The target is the DNA mismatch repair protein MutT from Streptomyces oceani, or possibly one domain of it: MVAAVIAHDTARRRVALVQRAHGARFAPGLWDLPGGKRESYESVAATAIRELREETGLLVDSGNLELAHVIHGARGVDAPTSYLTVVFATYDWSGELSNREPEKHAQARWMPTDALPPEFVPSTGGALRQHLRGQRPSFALRGWDAEA

The starting binder is a nanobody: QVQLVESGGGSVQAGGSLRLSCAASGNTDDFYIMGWFRQGPGKEREGVASINLKTGKTYYTDSVKGRFTISQDNAKNTIYLQMNSLKPEDTAMYFCAGIESLVPGQLDRQFYEYWGRGTQVTVSS

Computed backbone of the complex, before any changes:
């Protein structure tokens, strides 16, 4: 199970993004939402808060997380195994964005919501686009065809 | 909701030709990349050909280079796969697929967001 976060600065029309390292095993050099795998004994919301802080330095209270999207990716879509990704949104954080994991990420940046980079991890990119269109939280299956 | 619909599959003798079509309908947000994949009996789904819809640049797996041609018709939101000099090993279910972002592995199935149901191609010796 993976958690990801849309830190959305509506006043300045920007979102916090990370760029995967150019040597990454999966999706090298693609932009992504901050996030990562759930650790044992933590809730998925706790994962989101921890990963956001570890990767970007942004601090969010659990009461400021909203559900944005859930993705069930099939084996071989964005990863070698199937997994759930829970995408949260927040409009209220503290701290200053920085690249806190430079071996995992080439960059961490605020990006304009109207000029998102096209080189983007497809699953989280889809969730971000849905969120920016103001769509209600939904559940998506990715890579599950009619045979499944 | 985006739908990808393949057509043009069928049976053909070795050495023959077929032309597959894939029409995209529904949400009209631009695909950056569309492509064709195939899956033979008992095999993993593999990339065949892809096209960057913004630049027209194409990619092919080695086994089809010189025989297959991918093309686009932007006015119809459609891609084609012209398959010439068909061989029995080309027998497979052929799937249309699409990506709404730009990715480095344009024949890598892990990046494809949208999939059609497939069309069967059978090449008899």
């Amino acid at each position: 199970m993976v958690a990801a976060v849309i830190a959305h600065d509506t006043a300045r029309r920007r979102v916090a993004l990370v760029q995967r390292a150019h040597g990454a095993r999966f999706a090298p050099g693609l932009w992504d939402l901050p996030g990562g795998k759930r650790e044992s004994y933590e809730s998925v919301a706790a994962t989101a808060i921890r990963e956001l802080r570890e990767e970007t330095g942004l601090l969010v209270d659990s009461g400021n997380l909203e559900l944005a999207h859930v993705i069930h990716g099939a084996r071989g879509v964005d990863a070698p195994t199937s997994y759930l990704t829970v995408v949260f949104a927040t409009y209220d954080w503290s701290g200053e964005l920085s690249n806190r994991e430079p071996e995992k990420h080439a960059q961490a940046r605020w990006m304009p919501t109207d000029a998102l980079p096209p080189e983007f991890v497809p699953s989280t990119g889809g969730a971000l686009r849905q969120h920016l269109r103001g769509q209600r939280p939904s559940f998506a299956l990715r890579g599950w065809d009619a045979e499944a | 909701q985006v739908q990808l619909v393949e057509s043009g599959g069928g049976s053909v003798q070795a050495g023959g030709s077929l032309r597959l079509s894939c029409a995209a309908s529904g949400n009209t947000d631009d695909f950056y990349i569309m492509g064709w994949f195939r899956q033979g009996p008992g095999k993993e789904r593999e990339g065949v050909a892809s096209i960057n819809l913004k630049t027209g640049k194409t990619y092919y797996t080695d086994s089809v280079k010189g025989r297959f041609t991918i093309s686009q018709d932007n006015a119809k939101n459609t891609i084609y796969l012209q398959m010439n000099s068909l061989k029995p090993e080309d027998t497979a279910m052929y799937f249309c697929a699409g990506i709404e972002s730009l990715v480095p592995g344009q024949l890598d199935r892990q990046f494809y967001e949208y999939w059609g149901r497939g069309t069967q191609v059978t090449v008899s010796s």

The target site combines helical residues (Pro122, Ser123, Arg129, Arg133), strand residues (Leu30, Arg142) and loops that include Phe26, Arg75, Pro118 and Asp145. Numbering runs sequentially along each chain, without an antibody scheme. All structures and binding outcomes here are computed, not measured. Each step alters the reference, the best nanobody so far.

## Step 1: Positions 57, 99, 111

Problem: The starting nanobody has no reliable placement on the target. What follows from changing lysine 57 to threonine in CDR2, plus isoleucine 99 to leucine and phenylalanine 111 to tyrosine in CDR3?

Solution: The trio is predicted to improve binding and becomes the reference. Leu99 rests against target Pro122, and Tyr111 against Phe26 and Pro122, while Thr57 finds no lasting partner. Covering these nonpolar rings may help, though no replacement can be credited alone.

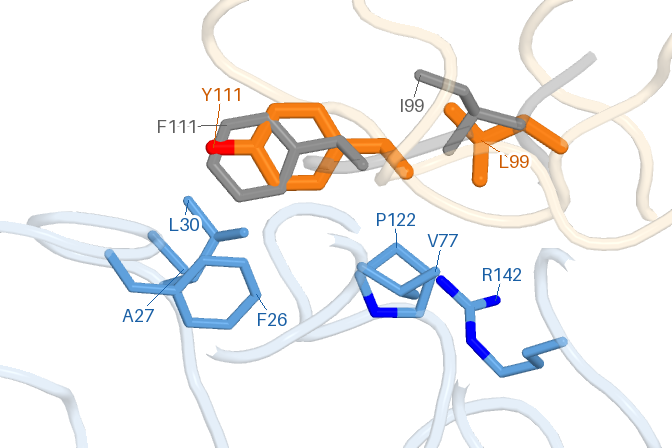
Isoleucine 99 to leucine and phenylalanine 111 to tyrosine near target Phe26 and Pro122, with old side chains gray, new ones orange and target residues blue. In every panel, a dashed line is a polar contact in that particular model; the text goes by what most predictions agree on, which may be fewer bonds.

## Step 2: Positions 27, 101, 103

Problem: In CDR3, Ser101 hydrogen-bonds to the target's Phe120 backbone and Val103 contacts Pro122; Asn27 in CDR1 has no consistent partner. What about asparagine 27 to tyrosine, serine 101 to histidine and valine 103 to leucine?

Solution: Predicted affinity is much lower, with no dependable pose. Larger side chains may crowd the interface, but the culprit is unresolved.

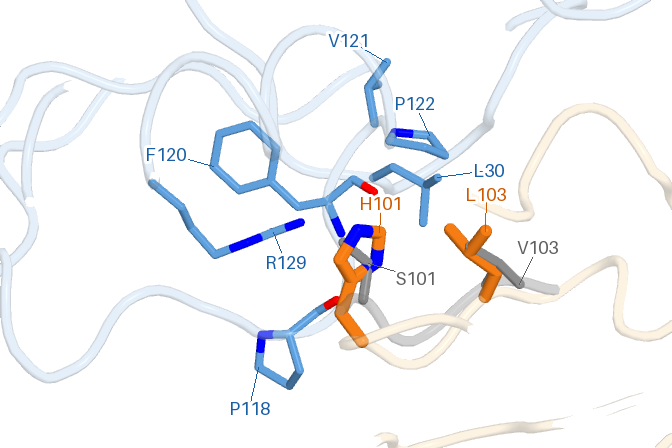
Serine 101 to histidine and valine 103 to leucine near target Phe120 and Pro122.

## Step 3: Positions 102, 104, 109

Problem: In CDR3, Leu102 lies against target Pro118 and Glu119, with a backbone-to-backbone hydrogen bond to Pro118. Pro104 meets Leu30, and Arg109 forms a salt bridge with Asp145. How do leucine 102 to phenylalanine, proline 104 to serine and arginine 109 to glycine fare?

Solution: They are predicted to impair binding severely, leaving the placement uncertain. Losing a proline and gaining a glycine could loosen the loop.

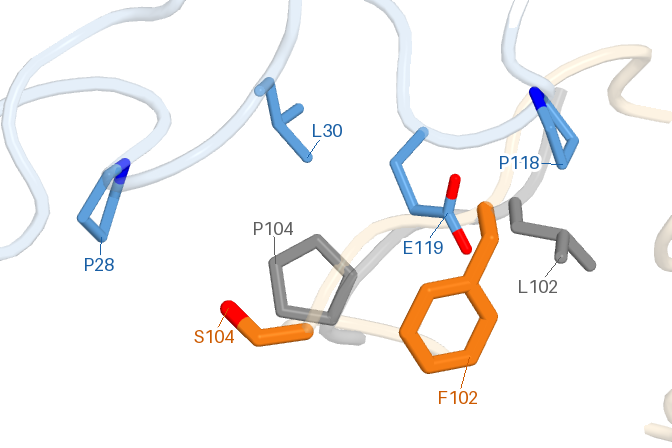
Leucine 102 to phenylalanine and proline 104 to serine near target Leu30, Pro118 and Glu119.

## Step 4: Position 111

Problem: Tyr111 sits against target Phe26 and Pro122. What does tyrosine 111 to arginine do?

Solution: It is predicted to diminish binding, and no clear pose emerges. A flexible, charged side chain probably suits these nonpolar rings less well.

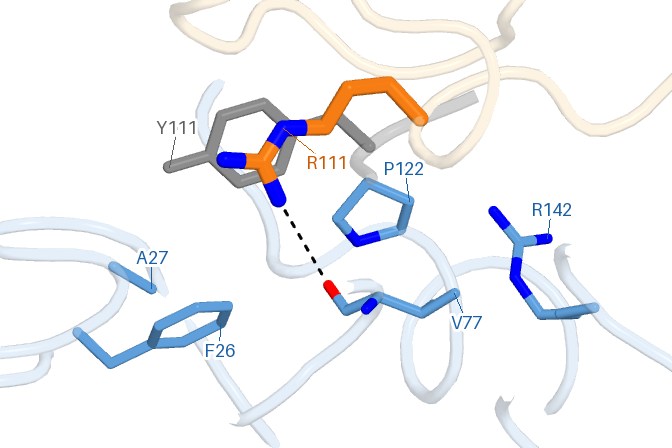
Tyrosine 111 to arginine near target Phe26 and Pro122.

## Step 5: Position 102

Problem: Leu102 contacts target Pro118 and Glu119. What happens with leucine 102 to tyrosine alone?

Solution: The variant comes out far behind in the prediction and cannot be placed reliably. A rigid aromatic ring may fit here less easily than leucine.

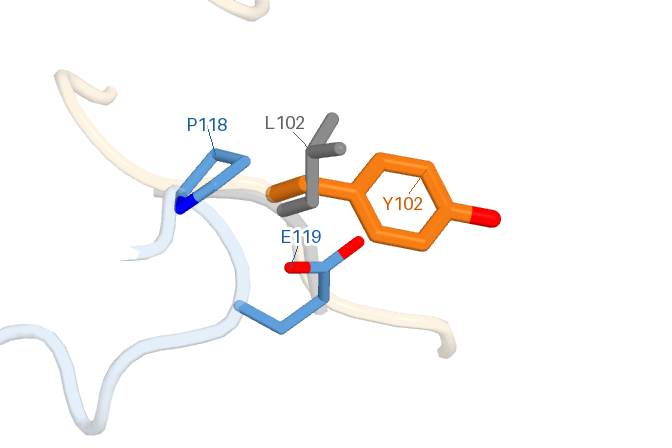
Leucine 102 to tyrosine near target Pro118 and Glu119.

## Step 6: Position 104

Problem: Pro104 nestles against target Leu30. What is the effect of proline 104 to leucine?

Solution: This is predicted to be highly damaging, and the pose becomes uncertain. Since leucine is also nonpolar, proline's compact shape or backbone restraint is probably what matters.

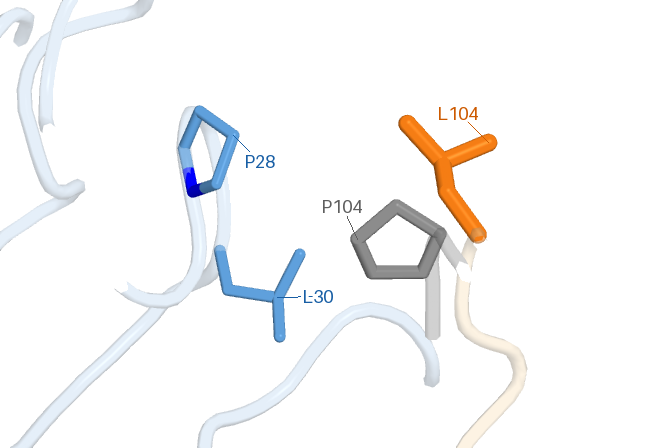
Proline 104 to leucine, overlaid on the reference pose, near target Pro28 and Leu30.

## Step 7: Position 109

Problem: Arg109 pairs with the negative charge of target Asp145. How does arginine 109 to leucine fare?

Solution: It is predicted to boost binding greatly and is carried forward. The pose shifts, and Leu109 lies against target Arg75. Binder Glu113 gains hydrogen bonds to the Ser123 and Gly143 backbones, and binder Trp115 reaches Gly143. Binder Arg45, Val103 and Gln110 lose packing against target Asp145, Pro122 and Val77, respectively. Removing a positive charge near Arg75 may permit a better overall fit, outweighing the lost salt bridge.

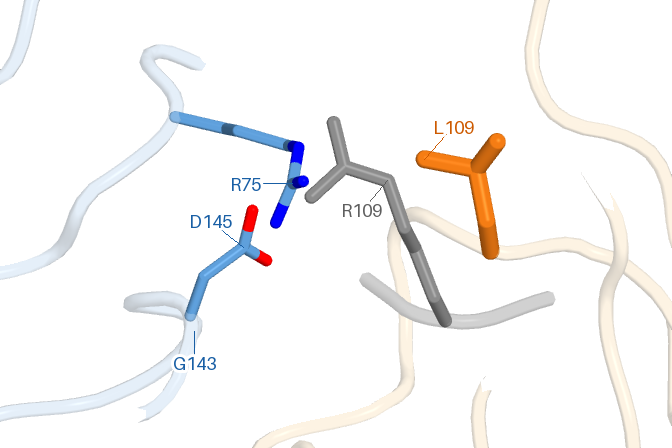
Arginine 109 to leucine near target Arg75 and Asp145.

## Step 8: Positions 101, 113

Problem: Ser101 bonds to the target's Phe120 backbone. Glu113, in CDR3, contacts Pro122, forms a salt bridge with Arg142 and hydrogen-bonds to the Ser123 and Gly143 backbones. What results from serine 101 to tryptophan with glutamate 113 to valine?

Solution: Predicted affinity is lower. Trp101 spreads across target Pro118, Phe120, Pro122, Gly125 and Arg129, while Val113 only touches Arg142. Binder Asp30 gains packing on Arg129, and binder Leu109 leaves Arg75. The added surface apparently cannot make up for the lost polar bonds.

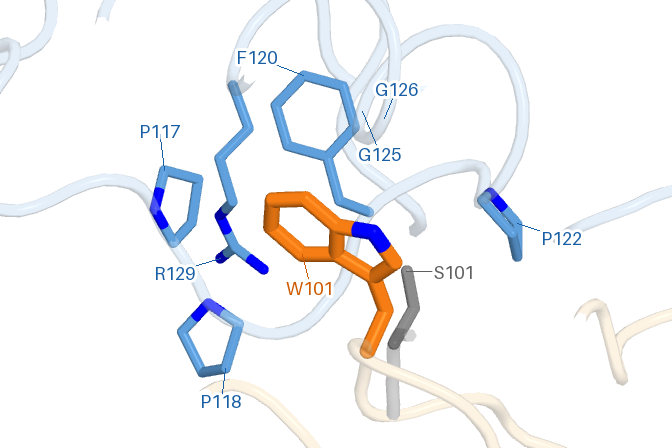
Serine 101 to tryptophan near target Pro118, Phe120, Pro122 and Arg129.

## Step 9: Position 102

Problem: Leu102 still meets target Pro118 and Glu119. What does leucine 102 to tyrosine do in the present reference?

Solution: Again it is predicted to impair binding, though less sharply. Tyr102 keeps the same partners and backbone hydrogen bond, so the contacts do not explain the drop.

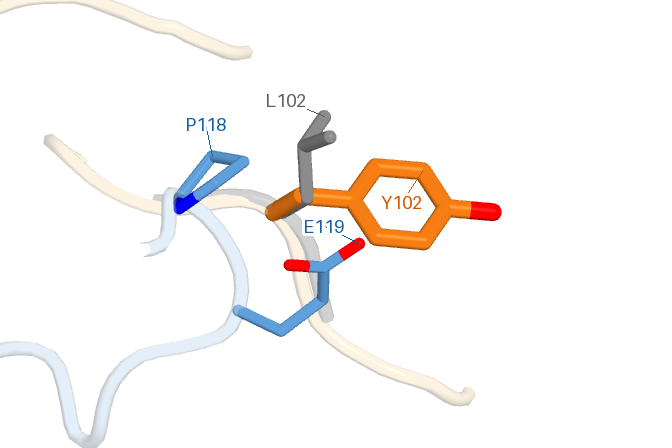
Leucine 102 to tyrosine beside target Pro118 and Glu119.

## Step 10: Positions 30, 111, 113

Problem: Asp30 in CDR1 forms salt bridges with target Arg129 and Arg133. Tyr111 now contacts Phe26 and Ala27, hydrogen-bonding to the latter's backbone, and Glu113 pairs with Arg142. What about aspartate 30 to glutamate, tyrosine 111 to arginine and glutamate 113 to leucine?

Solution: The set falls far behind in the prediction, without a credible pose. Arg111 is already unfavorable alone in step 4, and Leu113 cannot form a salt bridge; Glu30's share is unknown.

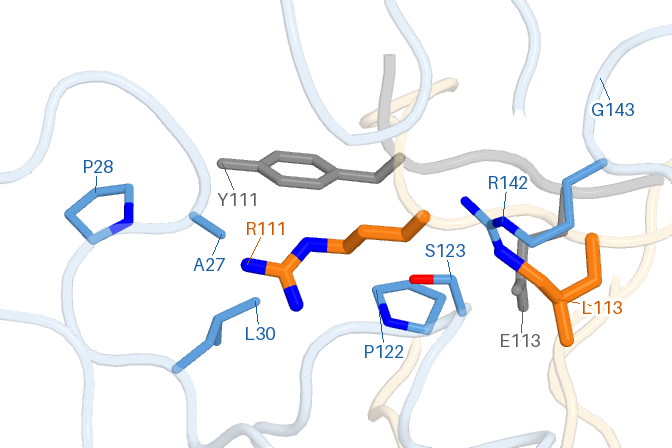
Tyrosine 111 to arginine and glutamate 113 to leucine near target Ala27, Ser123 and Arg142.

## Step 11: Position 103

Problem: Val103 only grazes target Leu30 and Pro122. What follows from valine 103 to alanine?

Solution: The replacement is predicted to diminish binding. Ala103 brushes Leu30 alone, and binder framework Arg117 loses contact with target Glu147. Valine may help seat the loop despite its light contact.

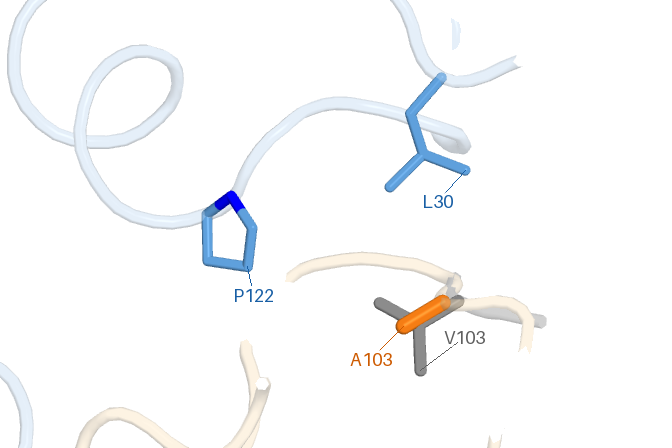
Valine 103 to alanine near target Leu30 and Pro122.

## Step 12: Positions 99, 113

Problem: Leu99 and Glu113 both touch target Pro122, and Glu113 pairs with Arg142. How do leucine 99 to phenylalanine and glutamate 113 to glutamine fare?

Solution: Predicted affinity is far lower, and the placement is unresolved. Glutamine keeps glutamate's shape without its charge, which may matter, but crowding by Phe99 could also be responsible.

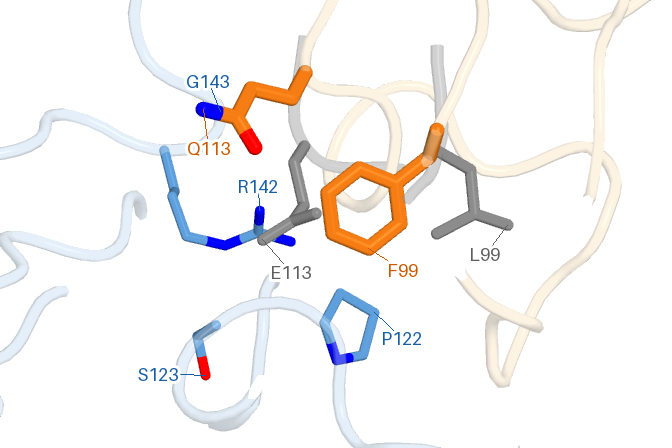
Leucine 99 to phenylalanine and glutamate 113 to glutamine near target Pro122 and Arg142.

## Step 13: Positions 101, 113

Problem: Ser101 and Glu113 hydrogen-bond to the target backbone at Phe120 and Ser123, respectively. What happens with serine 101 to isoleucine and glutamate 113 to tryptophan?

Solution: The pair is predicted to be very damaging and yields no trustworthy pose. Both positions trade polar groups for hydrophobic bulk, probably disrupting those bonds.

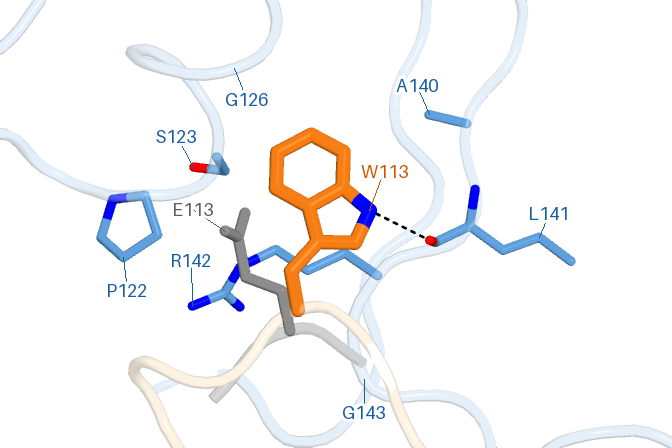
Glutamate 113 to tryptophan near target Pro122, Ser123 and Arg142.

## Step 14: Positions 99, 111, 112

Problem: Leu99 contacts target Pro122, Tyr111 meets Phe26 and Ala27, and Tyr112 skims Gly143. What results from leucine 99 to isoleucine, tyrosine 111 to glutamate and tyrosine 112 to arginine?

Solution: Together they are predicted to impair binding greatly, and the pose is indeterminate. Exchanging two aromatic rings for charges may be the cause, though the return to Ile99 could contribute.

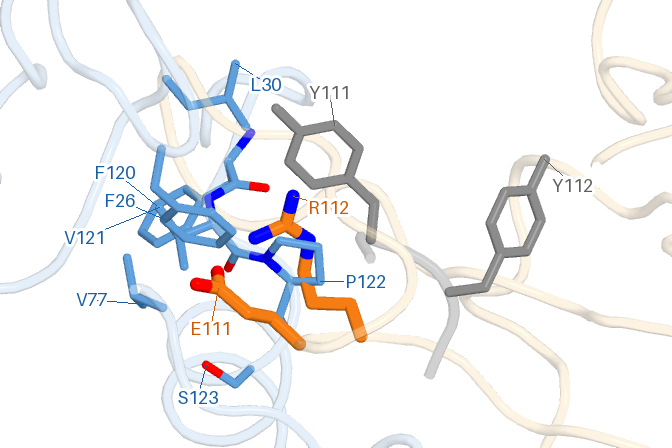
Tyrosine 111 to glutamate and tyrosine 112 to arginine, overlaid on the reference pose, near target Phe26 and Pro122.

## Step 15: Positions 101, 111, 113

Problem: Ser101 bonds to target Phe120, Tyr111 to Ala27, and Glu113 to Ser123, Arg142 and Gly143. What about serine 101 to leucine, tyrosine 111 to valine and glutamate 113 to aspartate?

Solution: This variant comes out far behind in the prediction, with no settled placement. Aspartate keeps the charge but may lack the reach, and the other replacements each remove a hydroxyl.

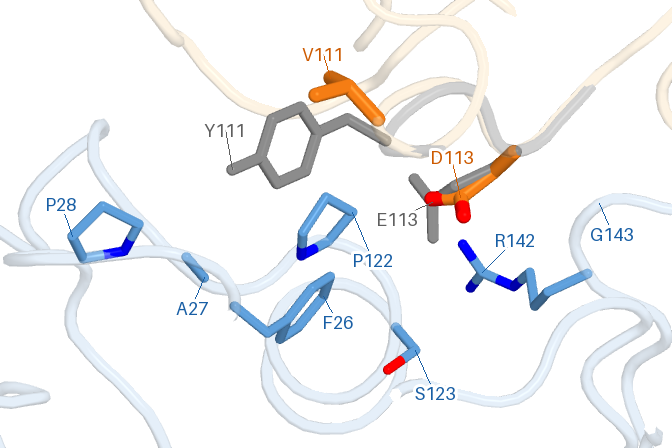
Tyrosine 111 to valine and glutamate 113 to aspartate, overlaid on the reference pose, near target Phe26 and Arg142.

## Step 16: Positions 105, 110

Problem: In CDR3, Gly105 has no regular partner and Gln110 rests on target Phe26. How do glycine 105 to aspartate and glutamine 110 to isoleucine fare?

Solution: The pair is predicted to be advantageous and becomes the reference. Ile110 contacts both Phe26 and Arg75, binder Tyr114 gains target Arg142, and Asp105 remains unpartnered. Isoleucine plausibly suits Phe26's ring and Arg75's hydrocarbon stem, but Asp105 could help indirectly.

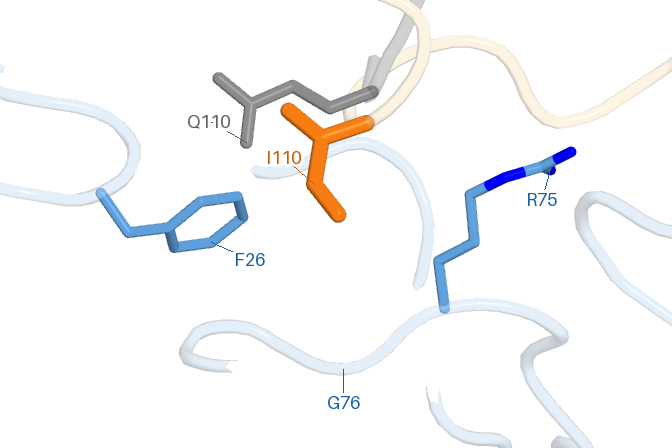
Glutamine 110 to isoleucine near target Phe26 and Arg75.

## Step 17: Positions 101, 111, 114

Problem: Ser101 and Tyr111 hydrogen-bond to target Phe120 and Ala27, respectively, and Tyr114 leans on Arg142. What follows from serine 101 to proline, tyrosine 111 to methionine and tyrosine 114 to phenylalanine?

Solution: Predicted affinity is much lower, and no firm pose remains. All three lose a hydroxyl and proline may distort the loop, but their effects cannot be separated.

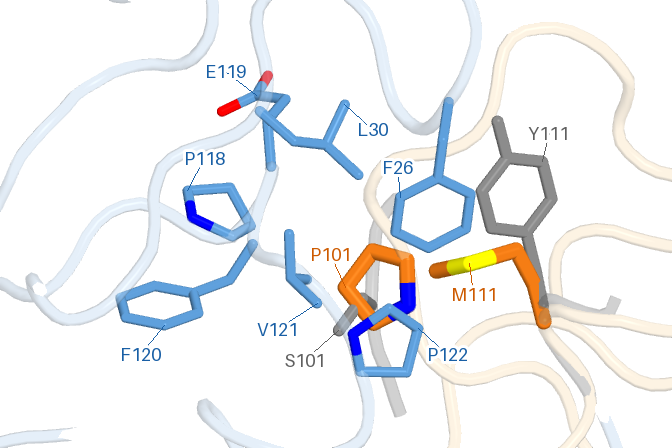
Serine 101 to proline and tyrosine 111 to methionine, overlaid on the reference pose, near target Phe26 and Phe120.

## What the target wants

The best design, from step 16, carries Thr57, Leu99, Asp105, Leu109, Ile110 and Tyr111. Its modelled interface is confident, and its predicted binding is far better than the start's.

Its sequence: QVQLVESGGGSVQAGGSLRLSCAASGNTDDFYIMGWFRQGPGKEREGVASINLKTGTTYYTDSVKGRFTISQDNAKNTIYLQMNSLKPEDTAMYFCAGLESLVPDQLDLIYYEYWGRGTQVTVSS

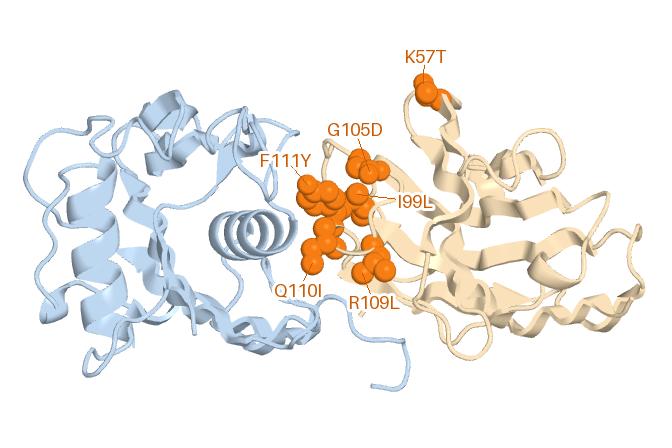
The final complex, with the target pale blue, the binder pale orange and side chains differing from the start as orange spheres.

The predictions favor an interface carried mainly by CDR3, with closely fitting nonpolar side chains. Binder Leu99 covers target Pro122, Leu102 meets Pro118 and Glu119, and Pro104, supported perhaps by Val103, meets Pro28 and Leu30. Leu109, Ile110 and aromatic Tyr111 cover the target's Phe26, Ala27 and Arg75.

They also favor acidic residues facing the target's arginines: binder Asp30 at Arg129 and Arg133, Glu100 at Arg129, and Glu113 at Arg142. Small, polar Ser101 bonds to the Phe120 backbone. Support for these rests on modelled contacts and combined replacements, as none is changed alone.

Single replacements argue against arginine at binder positions 109 and 111, tyrosine at 102, leucine at 104 and alanine at 103. Combined ones suggest avoiding bulk at 101 and any loss of charge or reach at 113.